Substitutions in a helical minibinder against a lipocalin-like protein

The target was a lipocalin-like domain-containing protein from Chitinophagaceae, and the starting design was a minibinder of 71 residues. Each verdict on binding came from rating a predicted interface, so structures and outcomes alike were computed, not measured.

Target sequence, possibly one domain of the protein: MKKNITALFLLMSYASMAQVEKNAQTSASNKPVADSALGTWVIDLRPTPGSEPYLKDFKFTKIEGKQFDGEFYGYPFQGGFLNTDWEKIYFAFTTADQSGTYFHSGYIEGNKVFGITLNENRKLVLPWRGEKK

Starting design: MISYEEMKAQFEERFKPYEKALRAKLRKELKAEGKSEEEIEKRANDDVEFDYHWGLAEAEAEWEAEKKRRQ

Backbone model:
């Protein structure tokens, strides 16, 4: 009896731990997968909601850990940052031209991307959106 | 009051000499940096396209503001 009770307790405890780990694994599997960002996104950089479409490519070309390289508006960049610890892929990166540095940030949700671009010299705050090619 | 189409046509007329000057400036600067002819053309086309979209949006905003003032 005592041996059977101990074995049952261990089996119940083991099964409970396996169920907890399974539930935790299921919750963790709801986090986005970074590699799903790889490839080309078509984004609309129109100045205002009523403006003509202004479509450009946004590329994620390489992802390593929490870093990525890509191309935005025909300008390659390196060392962008990803955060996949939340329910979406969040990203941030910089590009530059003669107007100085552009700071870009946003997120990917499924096949849609949303971002905001800031440039201090242009006094630019540009929201944009797009879809995967 | 001018129409939207007249406003856009006036903007595009002003944009022609601006584009010519912008392309000449970029060509001079990028050539001095050792960029290829292909790179220069791409950068110039991109900058011209950007300035067209923003310039038109500014002209549209002014046209809308004038329309509202005459209301």
């Amino acid at each position: 009896m005592k041996k059977n009770i101990t074995a049952l307790f261990l089996l119940m405890s083991y099964a409970s731990m396996a169920q907890v780990e399974k539930n935790a694994q299921t919750s963790a599997s709801n986090k986005p997968v970074a590699d799903s960002a790889l490839g080309t996104w078509v984004i609309d950089l129109r100045p205002t909601p009523g403006s003509e479409p202004y479509l450009k490519d946004f590329k994620f070309t390489k992802i390593e850990g929490k870093q990525f390289d890509g191309e935005f508006y025909g300008y390659p960049f390196q060392g962008g940052f990803l955060n996949t610890d939340w329910e979406k892929i969040y990203f941030a990166f910089t590009t530059a031209d003669q107007s100085g540095t552009y700071f870009h940030s946003g997120y990917i949700e499924g096949n849609k991307v949303f971002g905001i671009t800031l440039n201090e010299n242009r006094k630019l705050v540009l929201p944009w959106r797009g879809e995967k090619k | 009051m001018i129409s939207y189409e007249e406003m856009k046509a006036q903007f595009e007329e002003r944009f022609k000499p601006y584009e010519k000057a912008l392309r000449a400036k970029l060509r001079k600067e990028l050539k001095a940096e050792g960029k290829s002819e292909e790179e220069i053309e791409k950068r110039a086309n991109d900058d011209v396209e950007f300035d067209y979209h923003w310039g038109l949006a500014e002209a549209e905003a002014e046209w809308e503001a004038e329309k509202k003032r005459r209301q």

The binder lay against the target along its second helix. At one end, binder R43 rested on target Y75, binder D46 met target Y73, and binder D47 sat near target D97. In the middle, binder E49 paired with target K56, and binder F50 leaned on target R122. Further along, binder H53, W54 and A57 gathered around target P47, with the tryptophan also reaching target Y54, L124 and L126. From the first helix, binder K8 formed a salt bridge with target E52.

Each step made substitutions in the best binder so far, called the parent, and was judged against it.

1. E29->K + K42->N + E49->D. Binder E29 grazed target Q98, and binder K42 grazed target Y73 and G74, while binder E49 lay against target Y54 and formed a salt bridge with target K56. The set was predicted to be strongly deleterious. The variant could not be placed reliably on the target. A shorter aspartate may have struggled to reach the lysine, but the three substitutions were not tested separately.

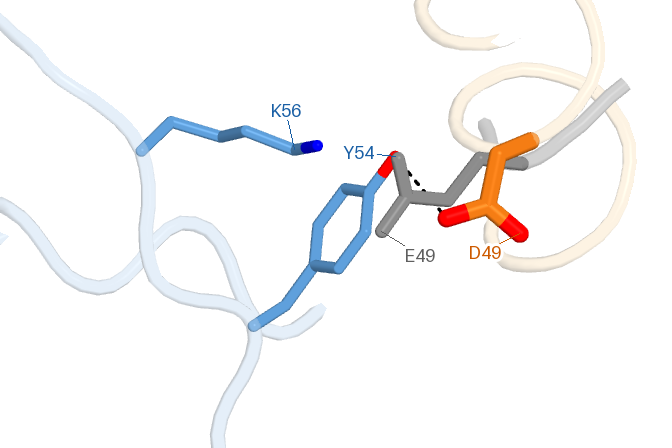
E49->D beside target Y54 and K56, with the old side chain in gray, the new one in orange and target residues in blue. These views use one predicted model apiece and draw its polar contacts as dashes; the text counts only contacts that most of the models share.

2. R43->Y. The binder's arginine rested against target Y75. The variant came out ahead in the prediction and became the parent. The new tyrosine kept that contact, and binder K42 now also settled against target Y75. Pairing two aromatic rings may have suited this end of the helix, at least in this sequence background.

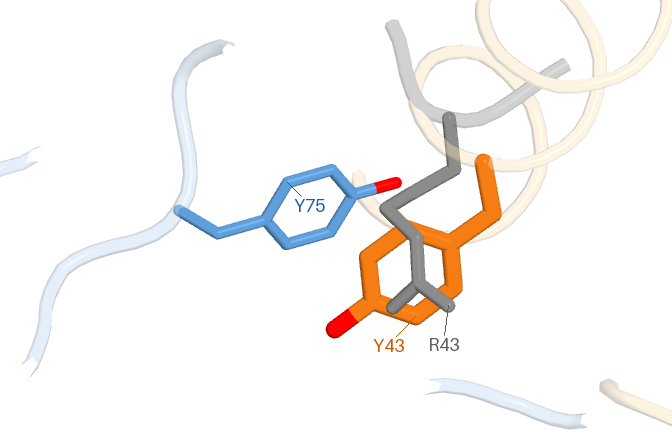
R43->Y next to target Y75.

3. H53->R. The binder's histidine sat against target P47 and Y54. This substitution was predicted to be deleterious and was dropped. Arginine kept both contacts and added a hydrogen bond to the backbone of target P53, while binder D51 gained a salt bridge with target R122. However, binder K8 lost its bridge to target E52, and binder K42 and D46 lost their packing against target Y75. The distant losses may have outweighed the gains here.

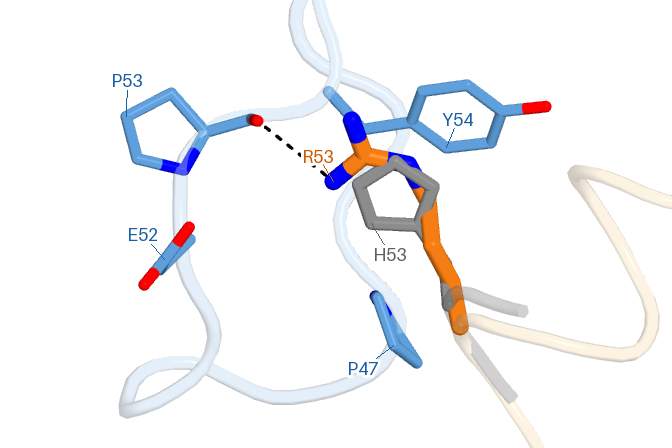
H53->R among target P47, E52, P53 and Y54.

4. L30->F + D47->N + E49->S. Binder L30 only brushed target Q98, binder D47 lay near the like charge of target D97, and binder E49 engaged target Y54 and K56. In the prediction the variant came out far behind, with no dependable binding arrangement. Serine cannot form the glutamate's salt bridge, a plausible cost, though either accompanying substitution could have contributed.

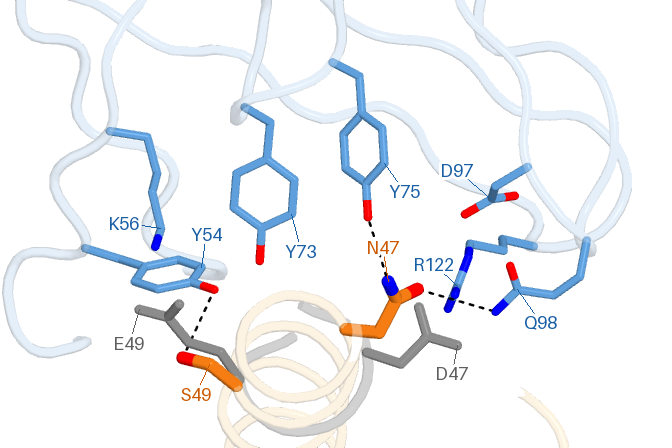
D47->N + E49->S with target Y54, K56, D97 and nearby residues.

5. A44->V + H53->R + W54->F. Binder A44 had no lasting contact with the target. Binder H53 and W54 both touched target P47 and Y54, and the tryptophan also met target L124 and L126. The combination was predicted to be deleterious. Phenylalanine no longer reached target L124, and arginine bonded to the backbone of target P53 but left target P47. Binder D51 again paired with target R122, while links to target E52 and Y75 were lost. Thinner hydrophobic coverage may have mattered, but no single cause was isolated.

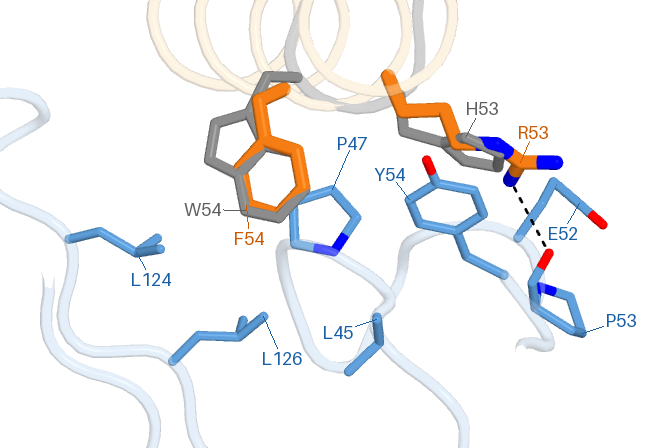
H53->R + W54->F with target P47, P53, Y54, L124 and L126.

6. F50->W. The binder's phenylalanine leaned on target R122 and shared a backbone hydrogen bond with target Y54. Tryptophan came out behind in the prediction. It kept the hydrogen bond but lay against target Y54 and Y73 instead of R122, and binder K42 and D46 stopped packing against target Y75. The larger ring may have fitted only by disturbing its neighbours.

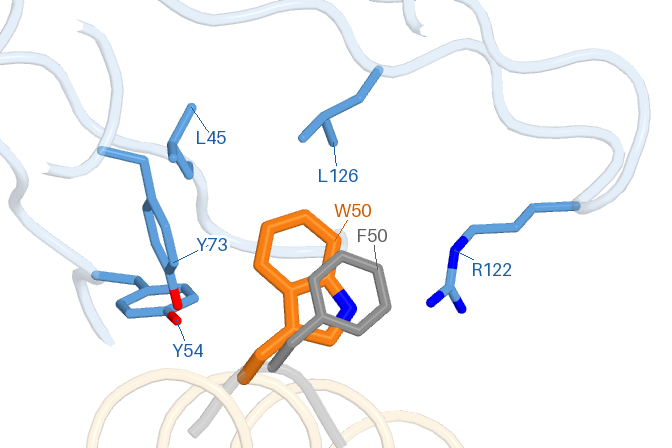
F50->W among target L45, Y54, Y73, R122 and L126.

7. L30->F + F50->L + E60->D. Binder L30 and E60 made glancing contact with target Q98 and S51, respectively, whereas binder F50 engaged target Y54 and R122. A strongly deleterious effect was predicted, and no trustworthy complex emerged. Losing a flat aromatic ring at the centre of the interface was one possible cause, although leucine was not tried alone.

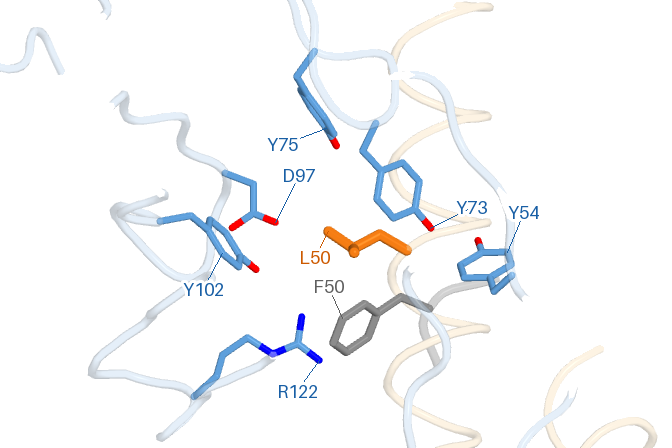
F50->L with target Y54, Y73, R122 and surrounding residues.

8. L56->Y. The binder's leucine lay at the margin of the interface, just brushing target E52. The variant came out far behind its parent in the prediction. Its position on the target was uncertain, and the leucine's faint contact did not explain so large an effect. Light contact was therefore no guarantee that a position was free to vary.

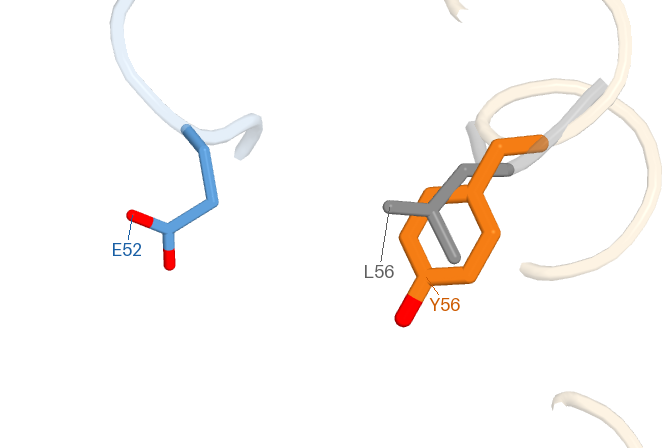
L56->Y near target E52.

9. D46->N + F50->W + A57->P. Binder D46 packed and hydrogen-bonded with target Y73 and Y75, binder F50 met target Y54 and R122, and binder A57 touched target P47. Together these were predicted to be strongly deleterious. The binder shifted: asparagine held target Y73 but not Y75, the new tryptophan met target L45, Y73 and Y102, and proline stayed on target P47. Other hydrogen bonds formed to target Y75 and Q98, but binder W54 left target Y54, and binder K8 and K42 lost their partners. Proline may have distorted the helix, adding to a tryptophan already disfavoured in step 6.

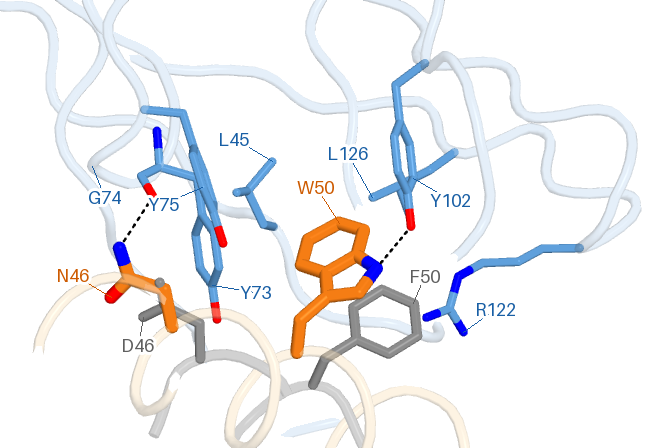
D46->N + F50->W with target L45, Y73, Y75 and Y102.

10. L30->K + E49->S + F50->Y. Binder L30 skimmed target Q98, binder E49 contacted target Y54 and K56, and binder F50 contacted target Y54 and R122. The prediction put this variant far behind and gave it no reliable placement. As in steps 1 and 4, a large setback accompanied the loss of binder E49, which suggested, without proving, that its reach and charge mattered.

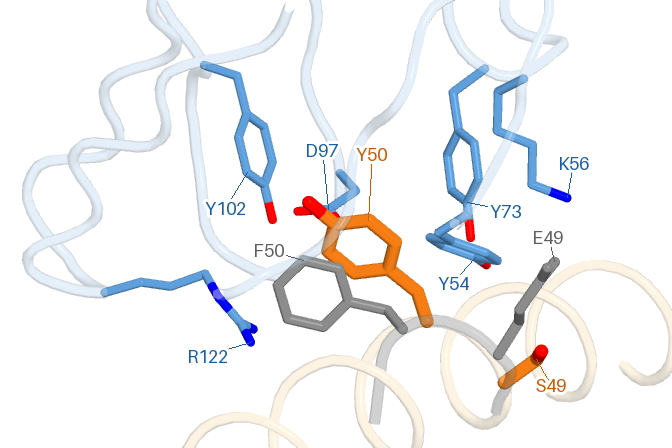
E49->S + F50->Y with target Y54, K56, Y73 and R122.

11. D47->Y. The binder's aspartate sat close to target D97, another negative side chain. The substitution was predicted to be beneficial, giving a new parent with both Y43 and Y47. The new tyrosine lay against target D97, Q98 and R122 and hydrogen-bonded to target S99 and R122. Binder L26 and E29 also engaged target Q98, and binder F50 reached target L124. The gain probably came from replacing charge repulsion with a ring that could pack and a hydroxyl that could bond.

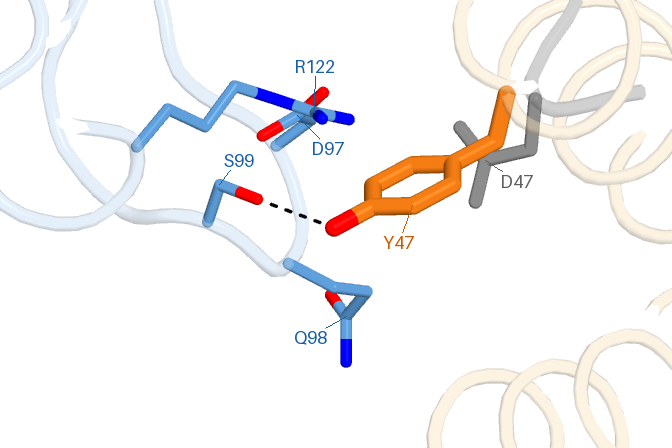
D47->Y among target D97, Q98, S99 and R122.

12. L30->M. The binder's leucine had only a faint contact with target Q98. Methionine was predicted to be deleterious, so the parent stood. Its own contact was equally faint, but binder L26 and E29 lost their hold on target Q98, and binder Y47 no longer packed against target D97. The effect seemed indirect, perhaps through a small adjustment of the first helix.

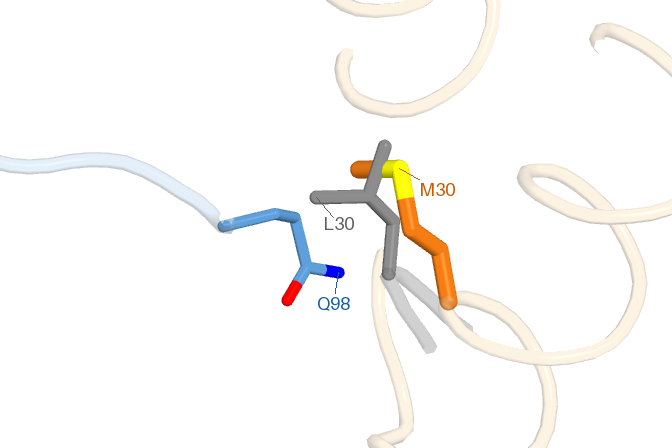
L30->M beside target Q98.

13. E29->L + F50->L + D51->Y. In the parent, binder E29 hydrogen-bonded to target Q98, binder F50 contacted target Y54, R122 and L124, and binder D51 formed a salt bridge with target R122. This set came out far behind in the prediction, without a credible bound position. Removing two polar interactions and a central aromatic ring at once probably cost too much, though the share of each was unknown.

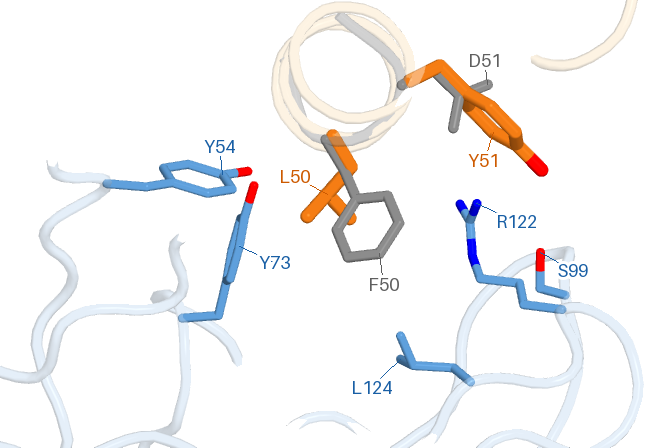
F50->L + D51->Y, overlaid on the parent's pose, with target Y54, Y73, S99, R122 and L124.

14. L30->M + Y43->R + H53->R. Binder L30 brushed target Q98, binder Y43 rested on target Y75, and binder H53 lay against target P47 and Y54. The trio was predicted to be beneficial, and all three were carried forward. Methionine still only brushed target Q98, and binder R43 kept the contact with target Y75. Binder R53 lay along target Y54 and bonded to the backbone of target P53. Binder K8 lost its salt bridge, and binder F50 its backbone hydrogen bond. The contacts did not readily explain the gain: two of these substitutions had come out behind alone, and the other reversed step 2. Their effects apparently depended on one another or on binder Y47.

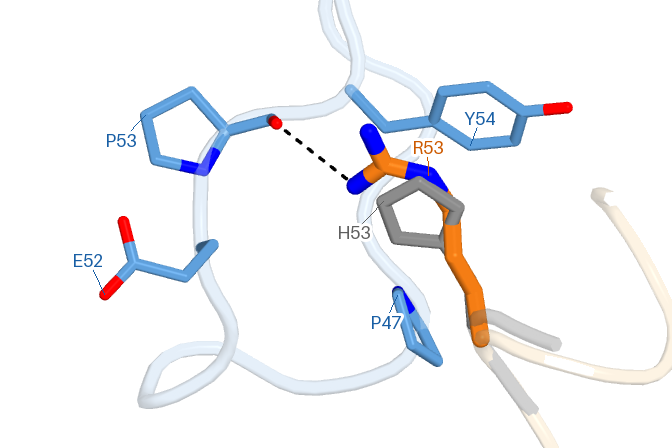
H53->R alongside target P47, E52, P53 and Y54.

15. W54->F. The binder's tryptophan covered target P47, Y54, L124 and L126. The smaller ring came out behind in the prediction, although it touched the same residues. Hydrogen bonds appeared from binder R43, Y47 and F50 to target Y75, S99 and Y54, respectively, while binder Y47 lost its packing against target R122. Tryptophan probably filled this hydrophobic patch more fully, a reading also consistent with step 5.

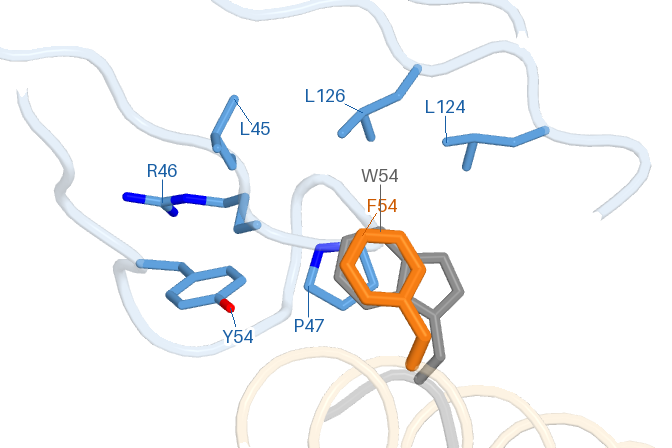
W54->F among target P47, Y54, L124 and L126.

16. E29->Q. The binder's glutamate formed a hydrogen bond with target Q98. The exchange was predicted to be deleterious and was not kept. Glutamine only grazed that partner, and binder D46 lost both its packing and its hydrogen bond with target Y75. A charged carboxylate may have been the better acceptor for the target's amide.

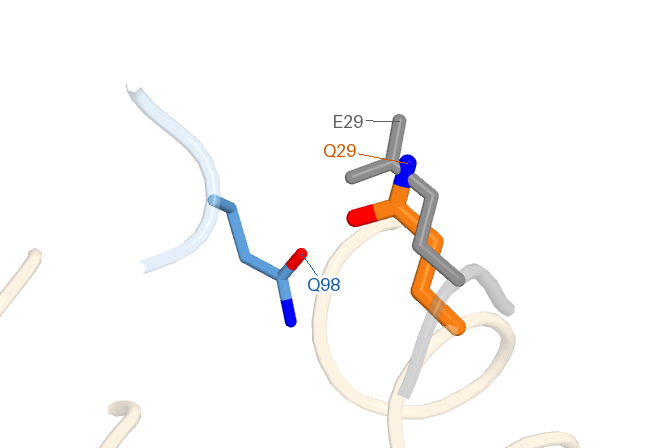
E29->Q next to target Q98.

The best design overall was the one from step 14, which came out far ahead of the start in the prediction. It differed from the start by L30->M + D47->Y + H53->R, since binder position 43 had returned to arginine.

Final design: MISYEEMKAQFEERFKPYEKALRAKLRKEMKAEGKSEEEIEKRANDYVEFDYRWGLAEAEAEWEAEKKRRQ

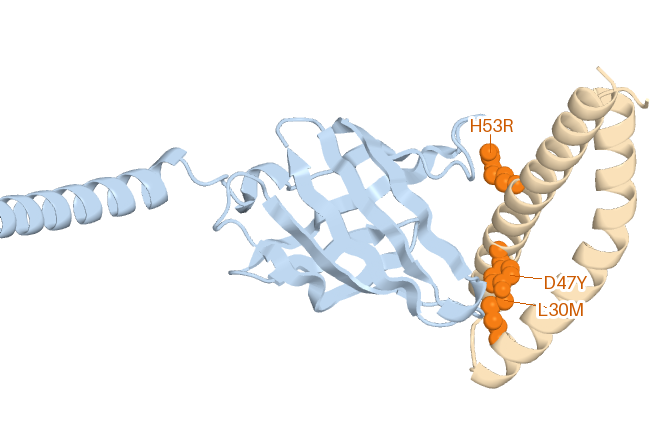
The whole final complex, with the target in pale blue, the binder in pale orange and the side chains that differ from the start as orange spheres.

Against this target, the predictions favoured a helix with three aromatic side chains at the heart of its binding face. Binder position 47 did better as tyrosine than as an acid beside target D97, Q98, S99 and R122. Binder position 50 favoured phenylalanine against target R122 and L124, and binder position 54 favoured tryptophan over target P47, Y54, L124 and L126.

Around these, the favoured design kept acidic residues with suitable partners: binder E49 with target K56, binder D51 with target R122, binder E29 with target Q98, and binder D46 with target Y73 and Y75. Of those, only binder E29 was tested alone. Either arginine or tyrosine at binder position 43 could cover target Y75, while binder M30 and R53 were favoured only together, alongside binder R43 and Y47.

The predictions argued against tryptophan at binder position 50, phenylalanine at 54, glutamine at 29 and tyrosine at 56. Less certainly, because the evidence came from combined substitutions, they also disfavoured shortening binder E49, replacing binder F50 with leucine or tyrosine, and putting proline into the binding helix.